A binder that lies against β-strands must solve a problem of mixed chemistry: it has to cover aliphatic and aromatic side chains while accommodating the carboxylates scattered among them. The target here, a lipocalin-like domain-containing protein from Cytophagia, presented such a surface to an 80-residue helical minibinder.

Target sequence: MKKYLYASLFFAVALLAGCSKTEPEPEPAEQVIGTYNVDKITESIKYASAASEISETISLPIKGNGYELTAVLDVAKKASNIVTIAFVQTVKYTNGQTEKDSDAFDSIELKKVEGTSDYEMLDTGVKIGTIGNNTITFENVSNDKDSLGRAYTYTFRMTGKKSI

Starting binder: MSKKKKKLSTEQKLFAIRLMIFKALFKNVDLDDEVLEEVEEAMEEAEDFAEDSGPIKIAVELLDILRKYAKKLLEKEEKQ

Predicted starting complex, target first:
């Protein structure tokens, strides 16, 4: 019986698996570019001495008297693993006028989260959130003390979802 | 020494984005003049603070005031 025949067949299967693995990895930036509608901004404060967290949420869009406030996060490629992220706020008035304001992160590094389709967003090595599955999440956590010396944790969180 | 535009830290940038939202809400709600002046001064301090790399805790305290006013006004508008 031909042991080398089975070895050749196994080797051919391994080559096919290797060929499928030799496809270039997708550039992280290309996987996430686009416009994300901001849907929620949450702040929370947890005092170390308190039993519960104080939390406030702003849901977008906001429809007020005579105006509508919306915001987007525009993610654009800067390099294979680097994006720019522009926050763009728009106020539309019932008279048809609009006002816009914006700010941007100039250089956000993307780092793959192993075993997922998500990327960590890093600003000069500091994680500021995640992006993947048509969702972007910014999260910033600060540990400090108030003017009375009480320790607290402050959390800022902003989420956006790509248009489907 | 001439001032140069300073690059904001991540925390300062996120805080500036938050202020941008409150600025838009503040501009479009009806507050009495005394409250408006207090809120405008607090927002100017918070913007300067965010640019000058001050402690986030002062920014949090200023935002708490603005959030309370904005939330109350939004709740009032919903009932009308």
């Amino acid at each position: 019986m031909k042991k080398y025949l089975y070895a050749s067949l196994f080797f051919a299967v391994a080559l096919l698996a290797g060929c499928s693995k030799t496809e270039p990895e997708p550039e992280p930036a290309e996987q996430v570019i686009g416009t994300y509608n901001v849907d929620k901004i949450t702040e929370s404060i947890k005092y170390a001495s308190a039993a519960s967290e104080i939390s406030e949420t702003i849901s977008l869009p906001i429809k007020g008297n005579g105006y509508e406030l919306t915001a987007v996060l525009d993610v654009a490629k800067k390099a294979s693993n680097i994006v720019t992220i522009a926050f763009v706020q728009t106020v539309k008035y019932t008279n048809g006028q609009t006002e816009k304001d914006s700010d941007a992160f100039d250089s956000i590094e993307l780092k793959k989260v192993e075993g997922t389709s998500d990327y960590e967003m890093l600003d000069t090595g500091v994680k500021i959130g995640t992006i993947g599955n048509n969702t972007i999440t910014f999260e910033n956590v600060s540990n400090d003390k108030d003017s009375l010396g009480r320790a607290y944790t402050y959390t800022f969180r902003m989420t956006g979802k790509k248009s489907i | 020494m001439s001032k140069k535009k300073k690059k904001l830290s991540t925390e300062q940038k996120l805080f500036a984005i938050r202020l941008m939202i409150f600025k838009a809400l503040f501009k479009n709600v009806d507050l009495d003049d005394e409250v408006l002046e207090e809120v405008e001064e607090a927002m100017e301090e918070a913007e300067d603070f965010a640019e000058d790399s001050g402690p986030i805790k002062i920014a949090v305290e200023l935002l708490d005031i603005l959030r309370k006013y904005a939330k109350k006004l939004l709740e009032k508008e919903e009932k009308q």

All structures and binding effects below came from computation, not experiment.

Initially, the binder's helix 1 laid Leu14, Ile17, Met20 and Ile21 against a patch containing the target's Phe87, Phe105 and Phe138, while helix 3 made little contact. Each mutant was built from, and compared with, the best design so far. Throughout, mutated residues belong to the binder and the partners they contact belong to the target.

The first mutant, Pro55→Asp/Asp64→Phe, was predicted to bind more tightly. Neither loop residue 55 nor Asp64 in helix 3 had a steady partner, but Phe64 packed against Glu43, Ile45 and Ile54. Covering the two isoleucines with an aromatic ring probably helped, although the binder also gained a salt bridge from its Lys57 to the target's Asp144. Both mutations were kept.

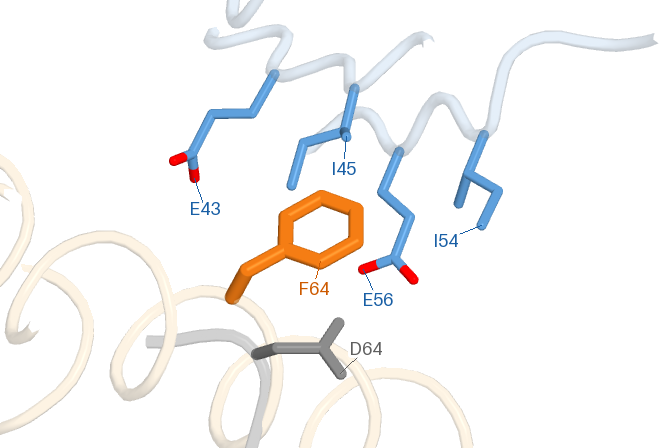
Asp64→Phe beside the target's Glu43, Ile45, Ile54 and Glu56, with the old side chain gray, the new one orange and target residues blue. Only one of the repeated predictions is pictured each time, with dashes for its possible hydrogen bonds; some don't hold up in repeat predictions, and the text doesn't count them.

Leu25→Ile/Arg67→Gln was far superior by the score. In helix 1, Leu25 had only grazed its neighbors, whereas Ile25 rested on Ile62. In helix 3, Gln67 gave up arginine's salt bridge to Glu43, kept its hydrogen bond to the Glu56 backbone and added one to the Ile41 backbone. A snugger fit may have outweighed the lost charge pair, but the two contributions could not be separated. This became the best design so far.

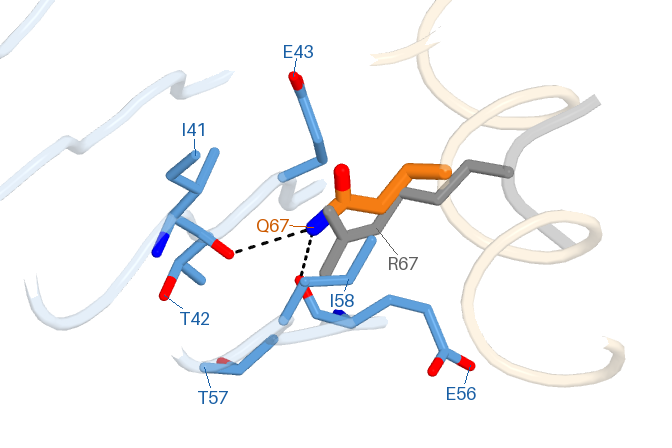
Arg67→Gln with the target's Ile41, Glu43, Glu56 and Ile58.

Weaker binding was predicted for Leu14→Glu/Leu74→Ile. Leu14 had touched Phe105, Phe138 and Asn140; glutamate retained only Phe105. Position 74, in helix 3, still met Ile62. A carboxylate is costly to bury among aromatic rings, making Glu14 the likelier liability, and the mutant was discarded.

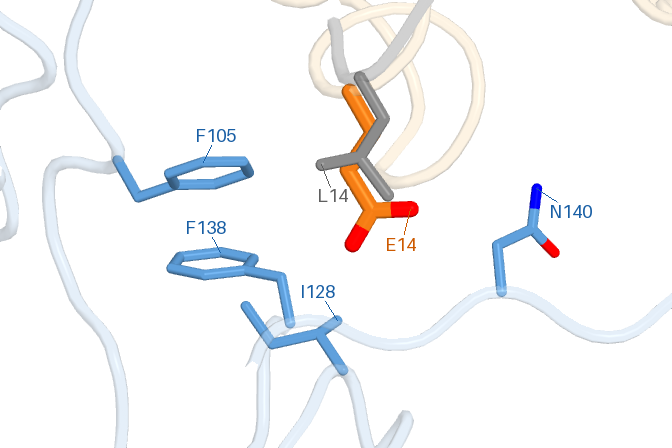
Leu14→Glu among the target's Phe105, Ile128, Phe138 and Asn140.

Lys13→Asn/Leu74→Trp was much less likely to bind, by the model. From helix 1, Lys13 had stretched along Asp103, Ala104 and Phe105 and hydrogen-bonded to the Ala104 backbone. The shorter asparagine reached only Phe105, and tryptophan found no partner beyond Ile62. Either lost reach or added bulk could have been responsible, and neither mutation was kept.

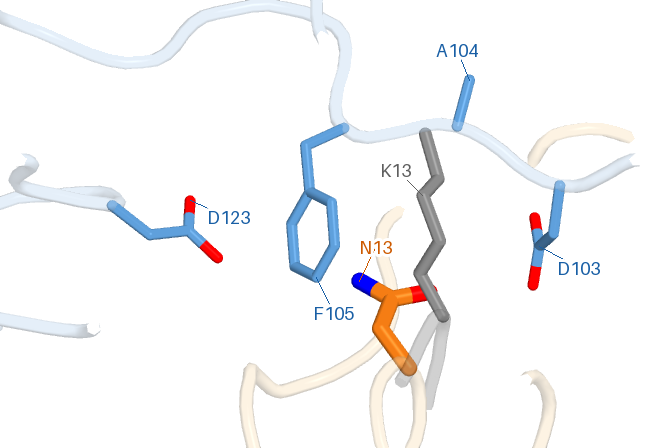
Lys13→Asn near the target's Asp103, Ala104, Phe105 and Asp123.

The score rated Glu11→Ile/Glu77→Asp inferior, and it was set aside. Ile11, in helix 1, gained packing on Asn140. In helix 3, however, Glu77 had hydrogen-bonded to Tyr67 and the Asn65 backbone. Aspartate, with the same charge but one methylene fewer, made neither bond, suggesting that length mattered here.

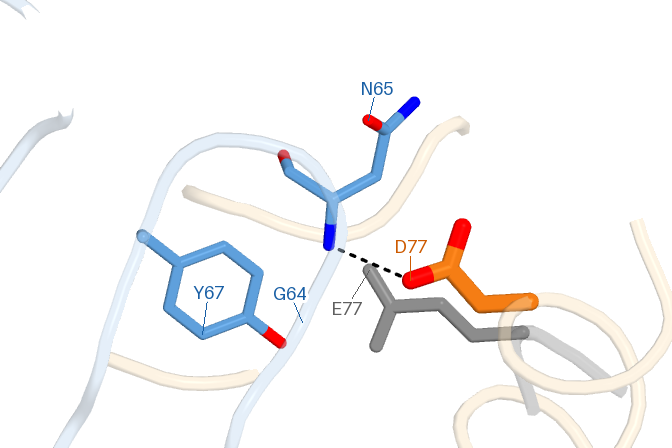
Glu77→Asp beside the target's Gly64, Asn65 and Tyr67.

Glu61→Pro/Leu74→Tyr was predicted to bind far more weakly and was dropped. Proline removed an unfavorable pairing of Glu61 with Asp146, but it lacks an amide hydrogen and may have distorted helix 3. Tyr74 met only Ile62, as leucine had, while the binder's nearby Glu77 lost hold of the target's Tyr67.

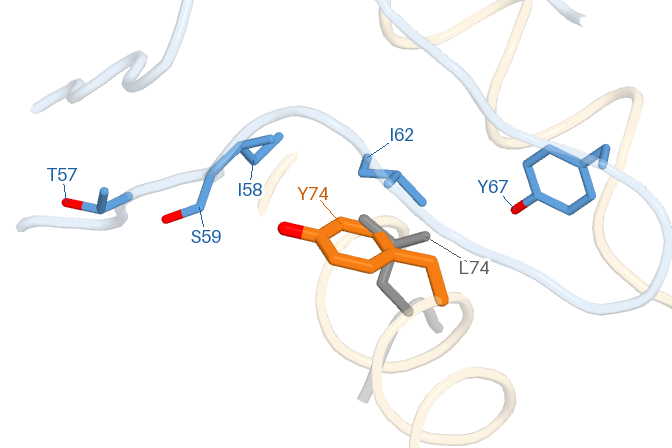
Leu74→Tyr with the target's Ile58, Ser59, Ile62 and Tyr67.

By the model, Lys13→Tyr/Glu61→Ala was less likely to bind. Tyrosine covered the same residues as lysine but lost the hydrogen bond to Ala104, along with a positive charge near Asp103. Ala61 had no steady partner. Any relief of repulsion from Asp146 was apparently insufficient, so Lys13 and Glu61 stayed.

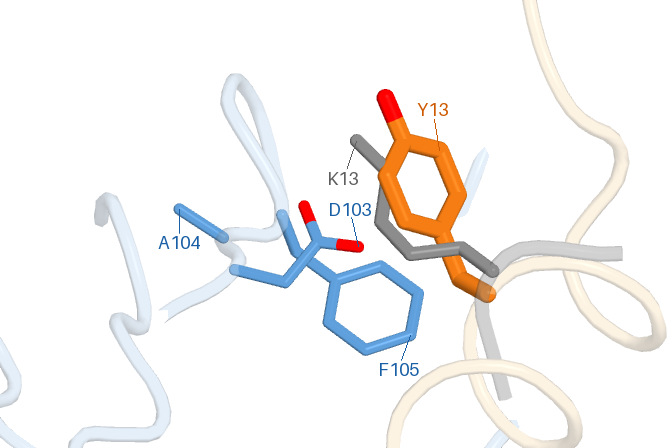
Lys13→Tyr against the target's Asp103, Ala104 and Phe105.

Ile17→Leu/Lys68→Arg left predicted binding about the same and was not adopted. Leu17 kept Phe87 but released Phe105, while Arg68, in helix 3, lay against Glu56 as lysine had. Both mutations preserved the chemical class of the side chain, which may explain the tolerance.

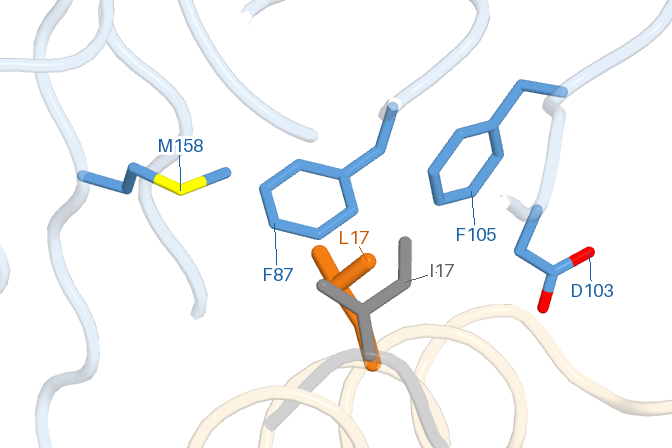
Ile17→Leu with the target's Phe87, Asp103, Phe105 and Met158.

Ala16→Met/Ala24→Val, both in helix 1, proved inferior by the score. Ala16 had brushed Asp103, and methionine found no lasting contact. Val24 added Tyr67 and Val91 to alanine's contact with Leu69, yet the binder lost packing from Ile21 to Ile41 and a hydrogen bond from Asn28 to Tyr93. The larger side chain may have wedged the helix away from the target. Both alanines were retained.

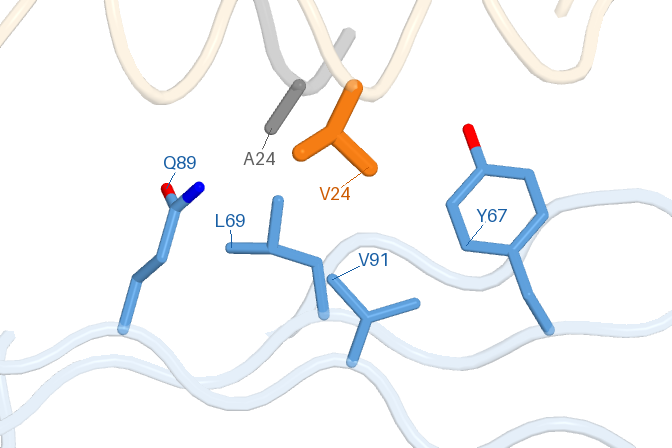
Ala24→Val among the target's Tyr67, Leu69, Gln89 and Val91.

With Ala16→Asn/Lys68→Ser, the score was essentially unchanged, and the best design so far stood. Asn16 merely skimmed Asp103, as alanine had, and Ser68 still touched Glu56. Position 68 thus appeared not to need a positive charge, despite its acidic neighbor.

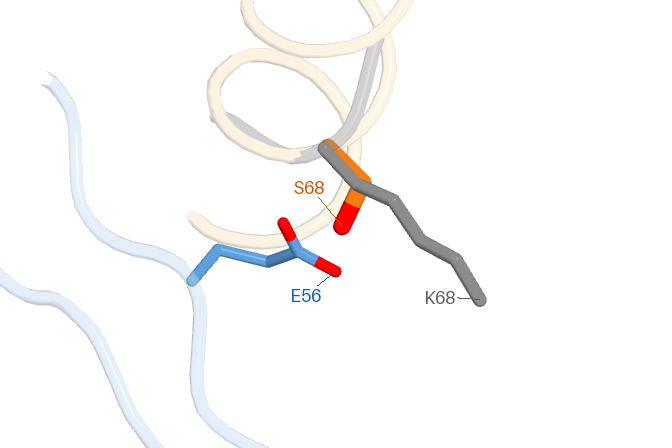
Lys68→Ser beside the target's Glu56.

Lys57→Tyr/Glu77→Asp was predicted to bind more weakly. In helix 3, Tyr57 exchanged the salt bridge to Asp144 for packing on Ser142 and a backbone hydrogen bond to Tyr152. Asp77 bonded to Asn65 this time but again missed Tyr67. Its presence in two inferior mutants cast suspicion on it, although it was never tested alone. The pair was rejected.

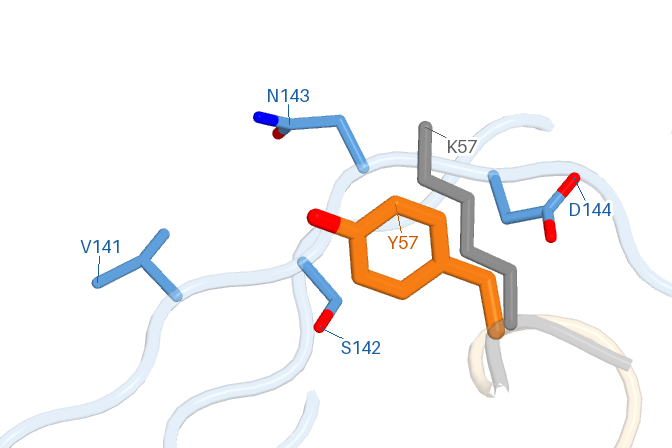
Lys57→Tyr near the target's Val141, Ser142, Asn143 and Asp144.

The model found Arg18→Glu/Asn28→Pro far less likely to bind, and it went no further. Reversing the charge at position 18 replaced a salt bridge to Glu43 with a like-charge pair. Pro28 kept contact with Tyr67 but lost asparagine's packing and hydrogen bond with Tyr93, and may also have strained helix 1. Both changes plausibly contributed.

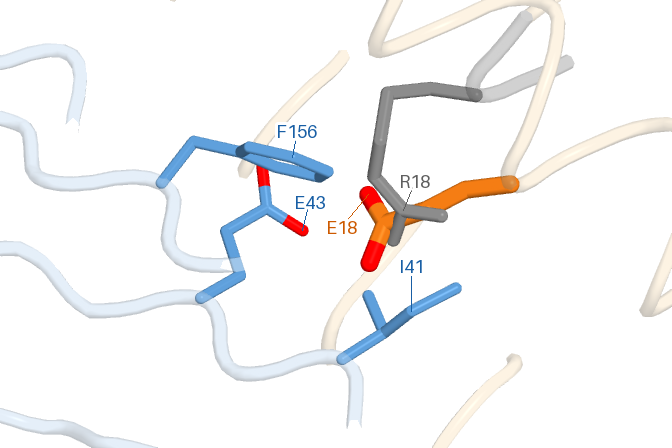
Arg18→Glu with the target's Ile41, Glu43 and Phe156.

Val60→Leu/Ile65→Ala, both in helix 3, was predicted to bind more tightly and was carried forward. Leu60 packed on Tyr152 and Tyr154, as valine had, and position 65 had no steady contact before or after. The binder's Phe64, however, gained packing and a backbone hydrogen bond with Tyr154, while its Lys57 lost the salt bridge to Asp144. Leucine and alanine both suit helices better than the β-branched residues they replaced, so the helix may have seated better.

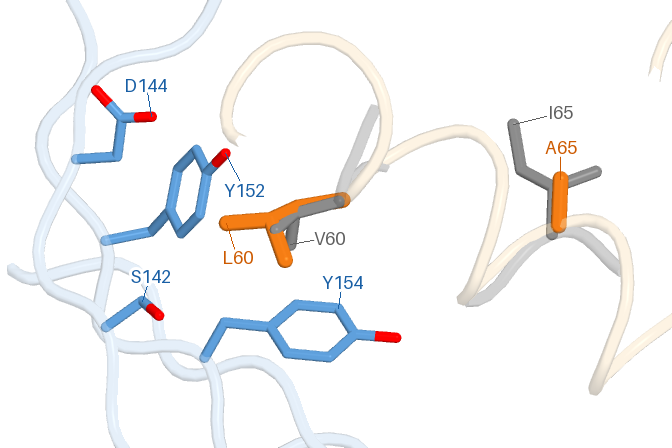
Val60→Leu/Ile65→Ala with the target's Ser142, Asp144, Tyr152 and Tyr154.

Arg18→Val/Leu60→Val was inferior by the score. Val18 still touched Phe156 but could not pair with Glu43. Val60 reached Tyr154 but not Tyr152, and the binder's Phe64 lost its new contacts with Tyr154 even though Ala65 remained. This suggested that Leu60 supported those contacts, although the missing salt bridge could also explain the decline. Neither mutation was kept.

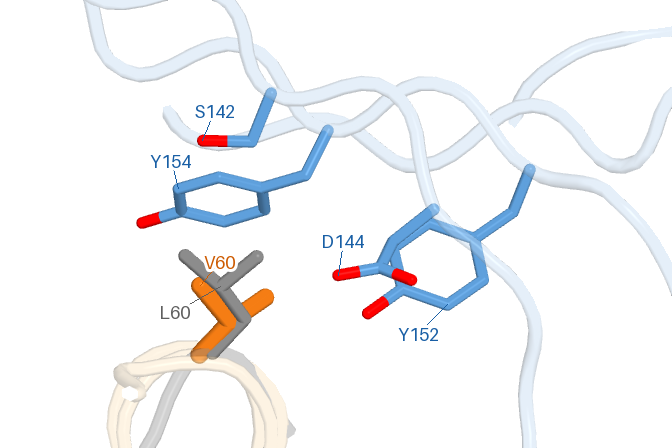
Leu60→Val with the target's Ser142, Asp144, Tyr152 and Tyr154.

Ile56→Leu/Gln67→Ile was about as likely to bind, by the model, and was not taken up. Position 56, in helix 3, had no steady partner in either form. Ile67 lost glutamine's hydrogen bonds but preserved packing on Glu43, Glu56 and Ile58. Those bonds therefore seemed dispensable, and the earlier gain may have owed more to removing arginine or introducing Ile25.

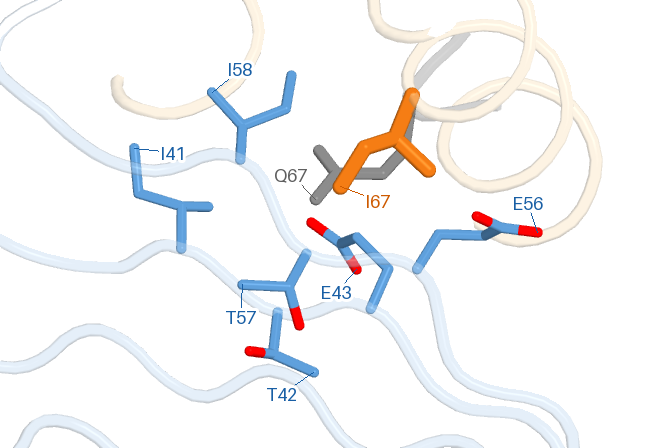
Gln67→Ile with the target's Ile41, Glu43, Glu56 and Ile58.

The best design overall carried Leu25→Ile/Pro55→Asp/Val60→Leu/Asp64→Phe/Ile65→Ala/Arg67→Gln. It was predicted to bind far more tightly than the starting binder, with a confidently modelled interface.

Final binder: MSKKKKKLSTEQKLFAIRLMIFKAIFKNVDLDDEVLEEVEEAMEEAEDFAEDSGDIKIALELLFALQKYAKKLLEKEEKQ

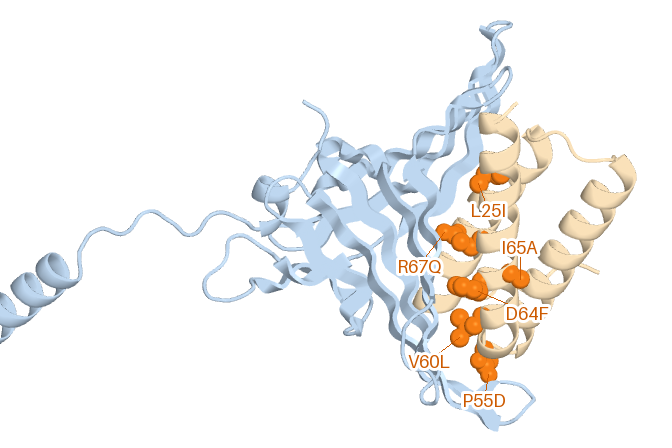
The final complex, with the target pale blue, the binder pale orange and side chains that differ from the start as orange spheres.

Because mutations came in pairs, preferences at single positions remained inferences. On helix 1, the predictions favored nonpolar side chains at 14, 17, 20 and 21 over the target's phenylalanine patch, a small alanine at 24 and isoleucine at 25 against Ile62. Around these, they favored Lys13 reaching the target's Ala104 backbone, Arg18 pairing with its Glu43, and Asn28 bonding to its Tyr93.

On helix 3, they favored Leu60 against the target's Tyr152 and Tyr154, Phe64 over its Ile45 and Ile54, a medium-sized neutral residue at 67, leucine at 74, and a glutamate at 77 long enough to reach its Tyr67. Position 68 was permissive. The features to avoid were carboxylates at 14 or 18, prolines within the contacting helices, aromatic bulk at 74, and new contacts gained at the expense of the hydrogen bonds made by the binder's Lys13, Asn28 and Glu77.